The binder covers a mostly helical surface where leucines, tyrosines and an alanine lie among charged and polar side chains. This surface belongs to a dATP/dGTP diphosphohydrolase N-terminal domain-containing protein from Pseudomonadota, and the sequence shown may be just one domain of it.

Target: MDRDAWQPIETRLRWGGKYDDVLIPFVSMMEAELHANSGKGDRPGWLAMDVKTALLEIYYHLAKLQKAAKNGDAEGVAEYSADVANMSMMLADICNVLPALQGDDNG

The starting design is a 90-residue minibinder that meets the target mainly through its second and third helices.

Starting design: SLDELKELIEKIAKYLPPEQARVARKIVKEISSMEEDEEEDGDEETEIFAMIFLEFIQDLLKEAHYDLGMDEEDVEDLMEEYDEIVEELQ

Here is the predicted structure of the unmutated complex.
């Protein structure tokens, strides 16, 4: 895979690139947190998490995000917003509602 | 009060499956951390968070009691306790 994998993501965000300035940096933040936490049961390991536990993890990270936002903790907002987003993405993955990547026909 | 809401979360967590109980207890710790702010009049958001969370874990409790053999009367008693706390907050 190309060392700069963002070009395929930009291609798949085919909505005219209107949100690229925020989505691309935020996805980078999400990816950093995925790597930071990968030792805890990365994909496909998180697919075994039951839906209720995943929902509880969203509540947990939301509590941390709420506190960080109230206190003006910029580092916390960055970390916990990415964590909430990642847990939401994992829940969607567990529920099998992520759309297939367009043109990704590896089988 | 917020203390009553936290105590009720802890009571319900004792009946949840272990992984769910673990995460619920982490959430109680975060709620307590929010409470330590010196601007306590701004704690309405924390109380709302706790109440929304409690409604969710009441649903988890309803499902868990079938698997854990918990008496439905005990589940109903905990839910009545929530209603009493919410009424007092009104």
């Amino acid at each position: 895979m190309d060392r700069d994998a963002w070009q395929p993501i930009e291609t798949r965000l085919r909505w005219g690139g209107k949100y690229d300035d925020v989505l691309i940096p935020f996805v980078s933040m999400m990816e950093a947190e995925l790597h930071a936490n990968s030792g805890k049961g990365d994909r496909p390991g998180w697919l075994a998490m039951d839906v209720k536990t995943a929902l509880l993890e969203i509540y947990y990270h939301l509590a941390k995000l709420q506190k960080a936002a109230k206190n003006g903790d910029a580092e916390g907002v960055a970390e916990y917003s990415a964590d909430v987003a990642n847990m939401s993405m994992m829940l969607a993955d567990i529920c099998n509602v992520l759309p297939a990547l367009q043109g990704d026909d590896n089988g | 009060s917020l203390d009553e809401l936290k105590e009720l979360i802890e009571k319900i967590a004792k009946y949840l499956p272990p992984e769910q109980a673990r995460v619920a207890r982490k959430i109680v710790k975060e709620i307590s951390s929010m409470e330590e702010d010196e601007e306590e009049d701004g704690d309405e958001e924390t109380e709302i968070f706790a109440m929304i969370f409690l409604e969710f874990i009441q649903d988890l409790l309803k499902e868990a009691h079938y698997d854990l053999g918990m008496d439905e009367e005990d589940v109903e008693d905990l839910m009545e306790e929530y209603d009493e706390i919410v009424e007092e907050l009104q």

All structures here are computed, and each edit's effect is inferred from a predicted interface rather than measured. Each variant is compared with the baseline, the best design up to that point.

Binder Q20, in helix 2, rests against target L56. What does Q20Y do?

Prediction: The modelled interaction gets much weaker, and the baseline stays. The variant cannot be placed reliably on the target, so its contacts are unknown. A rigid tyrosine ring may be too bulky for a site that accommodates a flexible glutamine.

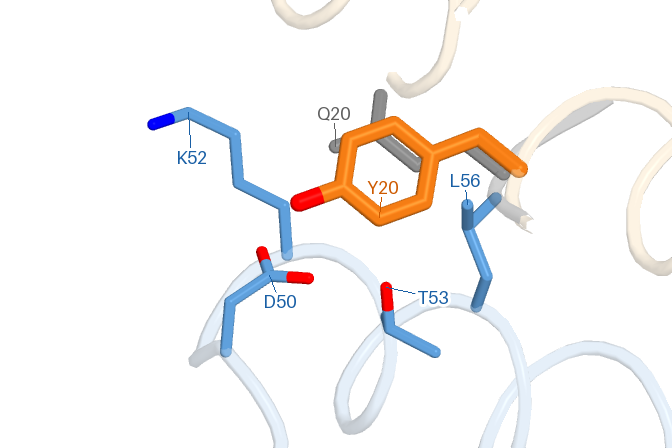
Q20Y laid onto the earlier design's pose, with the old side chain in gray, the new one in orange, and target D50, K52, T53 and L56 in blue. These views use one predicted model apiece and draw its polar contacts as dashes; the discussion ignores those that don't recur across predictions.

In helix 3, binder F56 lies against target L55, L56 and Y59. How does F56Y compare?

Prediction: The calculation has no real preference, so phenylalanine stays. Tyrosine reaches the same target residues, which suggests that the ring does the packing and the added hydroxyl is simply tolerated.

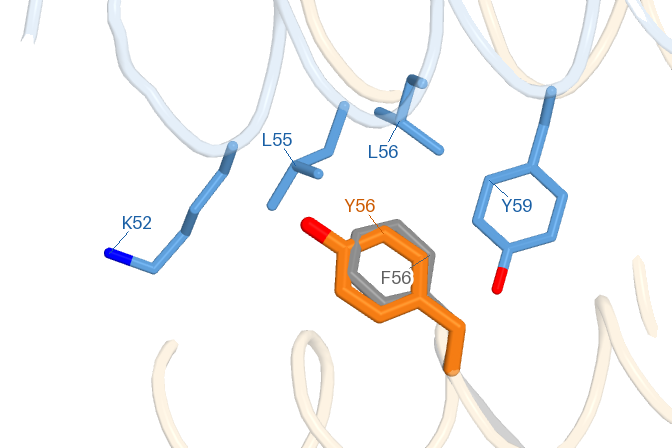
F56Y beside target K52, L55, L56 and Y59.

Binder K26, in helix 2, forms a salt bridge with target E57 and leans on target Y60. What follows from K26I?

Prediction: The variant is expected to be a far weaker binder and is dropped. No dependable pose emerges. Isoleucine removes the positive charge and replaces a long, flexible chain with a shorter, branched one, and this edit cannot separate the effects of charge and shape.

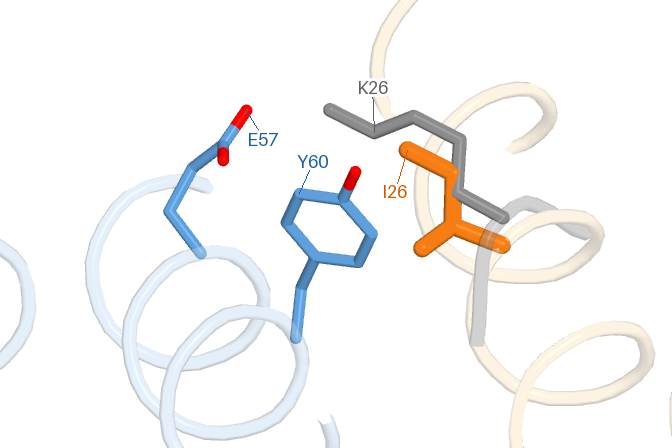
K26I laid onto the earlier design's pose, with target E57 and Y60.

Binder E19, in helix 2, sits near another negative charge, target E57. What happens with E19D?

Prediction: The modelled interaction is about as strong as before, and the edit is not kept. The shorter aspartate only grazes target T53, while binder R22 loses its salt bridge to target E57. Any relief from repulsion may be offset by that loss.

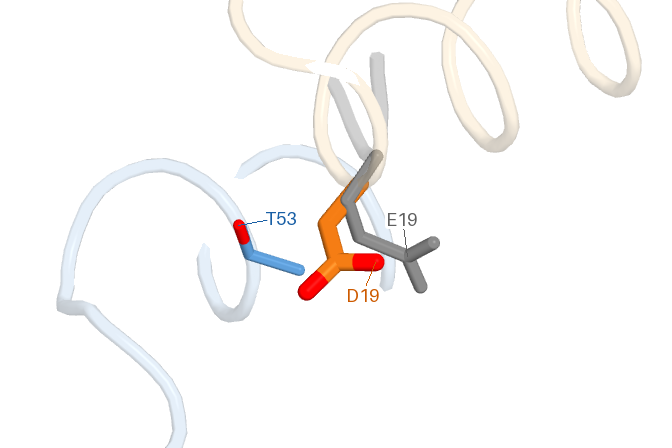
E19D with target T53.

Binder I27, in helix 2, touches target L56, Y59 and Y60. How does I27T fare?

Prediction: The calculation favors it, and I27T enters the baseline. Threonine keeps only the contact with target Y60, and binder E30 no longer meets target A63. These losses do not explain the gain, though a smaller, more polar side chain might let the helix settle more comfortably.

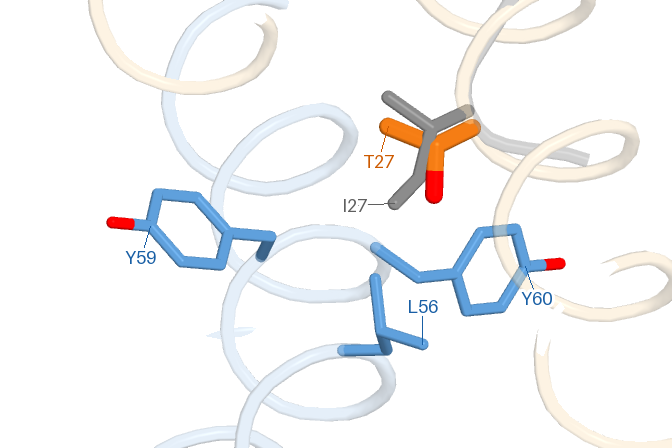
I27T among target L56, Y59 and Y60.

Back in helix 3, binder F56 still contacts target L55, L56 and Y59. What is the effect of F56H?

Prediction: The modelled interaction gets weaker, so the baseline is unchanged. Histidine meets target L55 and Y59 but misses L56, and a salt bridge between binder E45 and target K70 disappears. The smaller, more polar ring probably covers this hydrophobic patch less well.

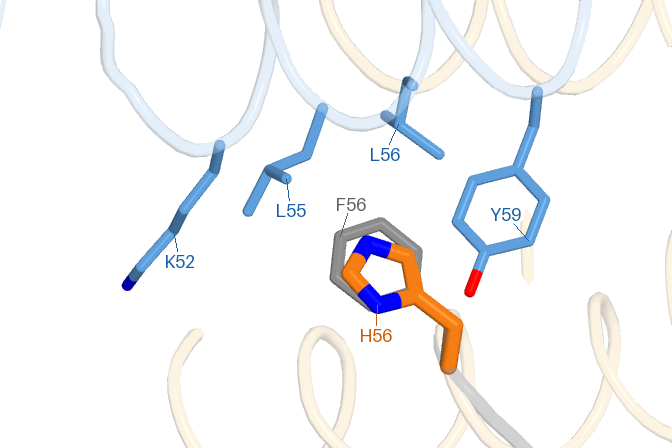
F56H with target K52, L55, L56 and Y59.

Binder F53, a turn away in helix 3, presses against target L56 and Y59. What does F53V bring?

Prediction: It is strongly disfavored by the calculation and is discarded. The binder has no trustworthy placement. Valine is still hydrophobic, so the likely problem is the loss of the ring's reach and broad face.

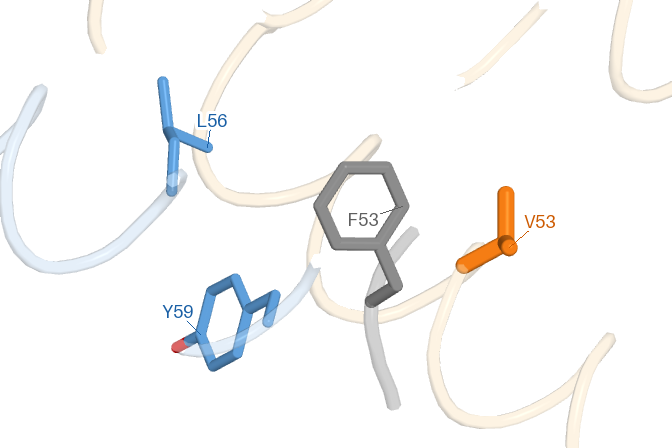
F53V next to target L56 and Y59.

Binder F49, also in helix 3, nestles against target Y59, L62 and A63. How does the design respond to F49S?

Prediction: A much weaker binder is expected, and F49 stays. Serine trades those contacts for a hydrogen bond to target Q66. Elsewhere, binder Q20 gains a hydrogen bond to target D50 and contact with T53, binder T27 reaches target Y59, and binder E45 loses its salt bridge to target K70. The additions apparently cannot replace the nonpolar surface that the ring buries.

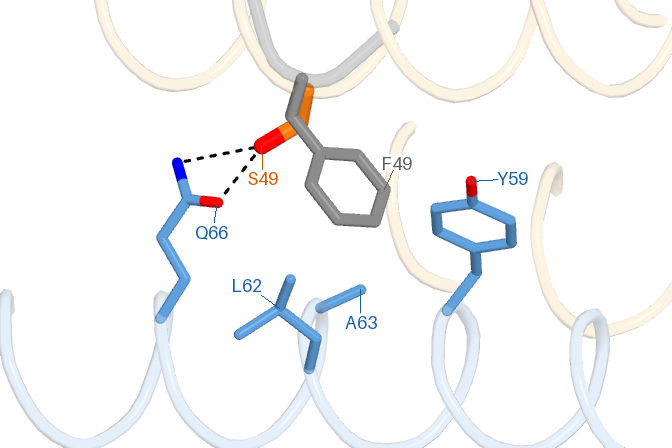
F49S with target Y59, L62, A63 and Q66.

What if binder F53, the helix 3 ring against target L56 and Y59, takes the edit F53D?

Prediction: The modelled interaction becomes far weaker, and the edit is set aside. With the pose uncertain, no new contacts can be assigned. Aspartate lacks the ring, as valine does, and would also bring a charge into nonpolar surroundings.

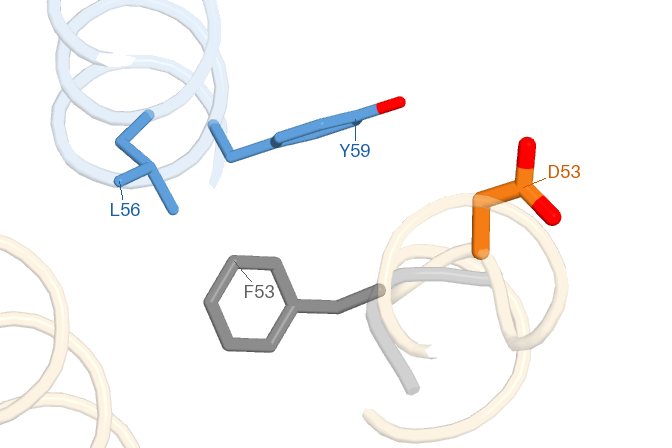
F53D beside target L56 and Y59.

Binder F49 covers target Y59, L62 and A63 from helix 3. Where does F49V leave the design?

Prediction: The calculation heavily disfavors it, so the baseline holds. No reliable arrangement of the complex is found. Since polar serine and nonpolar valine both fare badly, this site seems to need a large side chain, with hydrophobicity alone not enough.

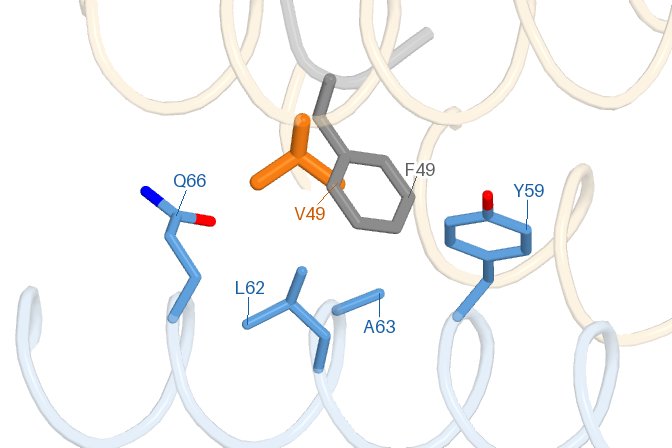
F49V near target Y59, L62, A63 and Q66.

In helix 2, binder V23 sits against target L56 and E57. What comes of V23L?

Prediction: Expected binding is about the same, and valine stays. Leucine keeps the same partners. Binder E30 regains target A63, but binder E19 comes close to the like charge of target E57, and the salt bridges from binder K26 to target E57 and binder E45 to target K70 are lost. These shifts may cancel, or each may matter little.

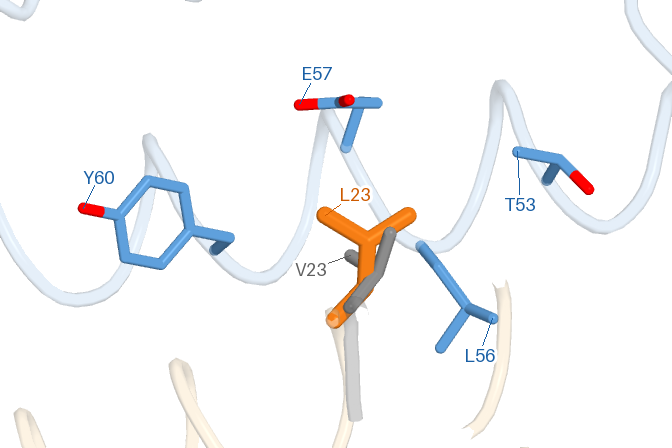
V23L with target T53, L56, E57 and Y60.

Binder Q58, in helix 3, has no consistent contact with the target. What does Q58R do?

Prediction: The modelled interaction gets stronger, and Q58R joins I27T in the baseline. Arginine makes no lasting target contact either, so the contacts do not explain the result. A positive charge might stabilize this very acidic binder, but that is conjecture.

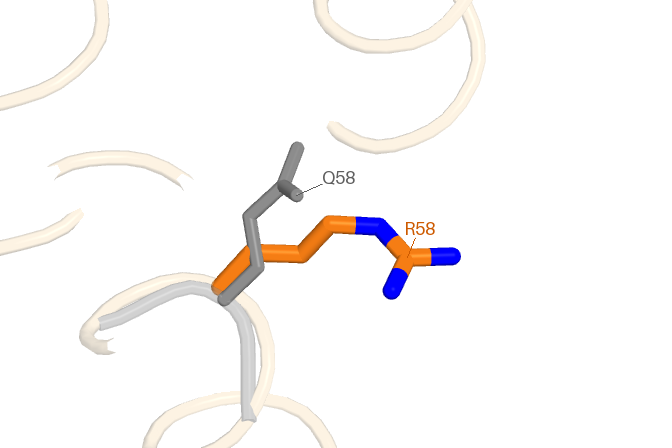
Q58R, with no target residue close enough to be drawn.

On the I27T+Q58R baseline, binder F56 in helix 3 lies against target L55, L56 and Y59. How does F56H fare here?

Prediction: It is again disfavored by the calculation and left out. This time histidine retains only target Y59. In both backgrounds it loses target L56, which supports the inference that covering this leucine matters.

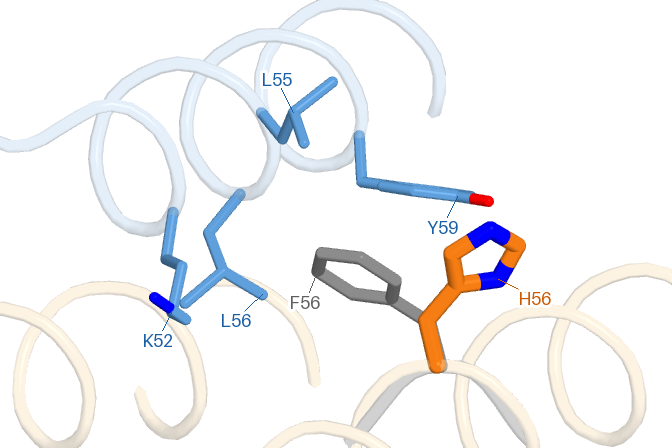
F56H alongside target K52, L55, L56 and Y59.

Binder E30, in helix 2, touches target Y60 and K64. What is the outcome of E30V?

Prediction: The variant is expected to be a stronger binder and becomes the baseline. Valine keeps those contacts and adds target A63, while binder M34 gains contact with target K67. A tyrosine ring, an alanine and the hydrocarbon stem of a lysine offer a largely nonpolar surface, which plausibly suits valine better than glutamate.

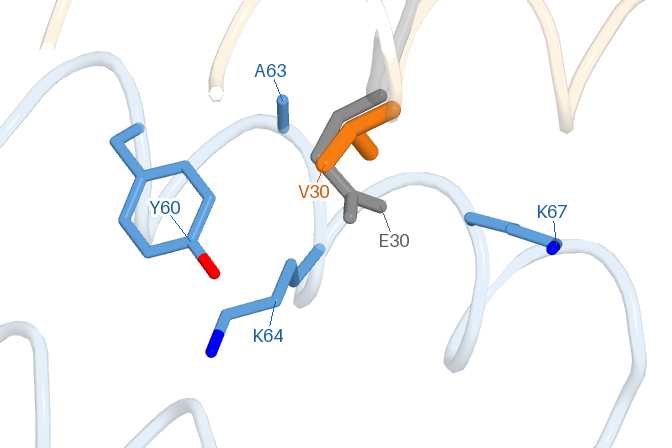
E30V among target Y60, A63, K64 and K67.

Binder E63, in helix 3, lies along target K52 and forms a salt bridge with it. How does E63D compare?

Prediction: The modelled interaction is essentially unchanged, and glutamate is retained. Aspartate preserves both the packing and the salt bridge, probably because the flexible lysine can adjust to a shorter partner.

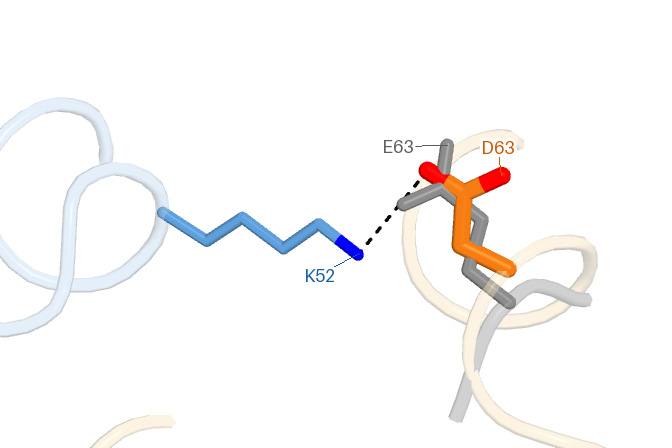
E63D with target K52.

Binder T46, in helix 3, only brushes target Q66. What results from T46L?

Prediction: The calculation disfavors it, and threonine stays. Leucine still makes only glancing contact with target Q66. Binder Q20 loses its hydrogen bond to target D50, binder M34 parts from target A63, and binder F49 from target Q66. The extra bulk may shift the binder without adding useful packing.

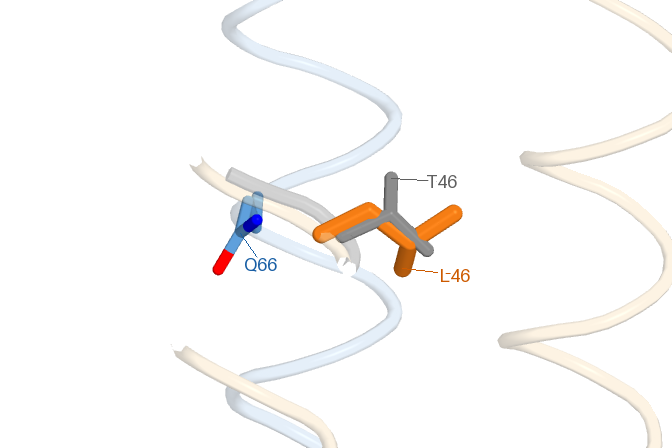
T46L beside target Q66.

The best design overall carries I27T+E30V+Q58R. Its interface is predicted with confidence, and it is expected to be a far stronger binder than the starting design.

Final design: SLDELKELIEKIAKYLPPEQARVARKTVKVISSMEEDEEEDGDEETEIFAMIFLEFIRDLLKEAHYDLGMDEEDVEDLMEEYDEIVEELQ

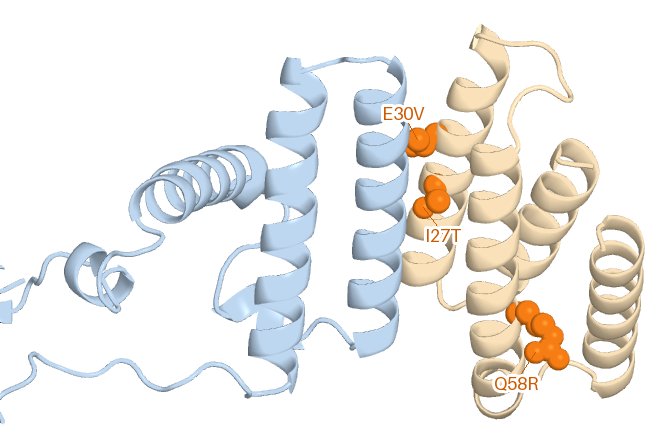
The whole final complex, with the target in pale blue, the binder in pale orange, and the side chains that differ from the start as orange spheres.

Against this target, the predictions favor a row of large aromatic side chains on binder helix 3, where F49, F53 and F56 all meet target Y59 and together cover target L55, L56, L62 and A63. Binder positions 49 and 53 do far better with phenylalanine than with the small replacements tried, whether polar or nonpolar. Position 56 accepts tyrosine, but histidine is disfavored.

On binder helix 2, the predictions favor compact side chains facing target Y60: threonine at 27 and nonpolar valine at 30. They also favor keeping binder Q20, which hydrogen bonds to target D50, and binder K26, which in the final design rests on target Y60 without its original salt bridge. Away from the contact surface, arginine is preferred to glutamine at binder position 58, for reasons that remain unclear.

The calculation leaves the binder room for valine or leucine at 23, and for either acidic residue at 19 and at 63, the latter pairing with target K52. Beyond shrinking the aromatic row, the changes it argues against are tyrosine at binder position 20, isoleucine at 26 and leucine at 46.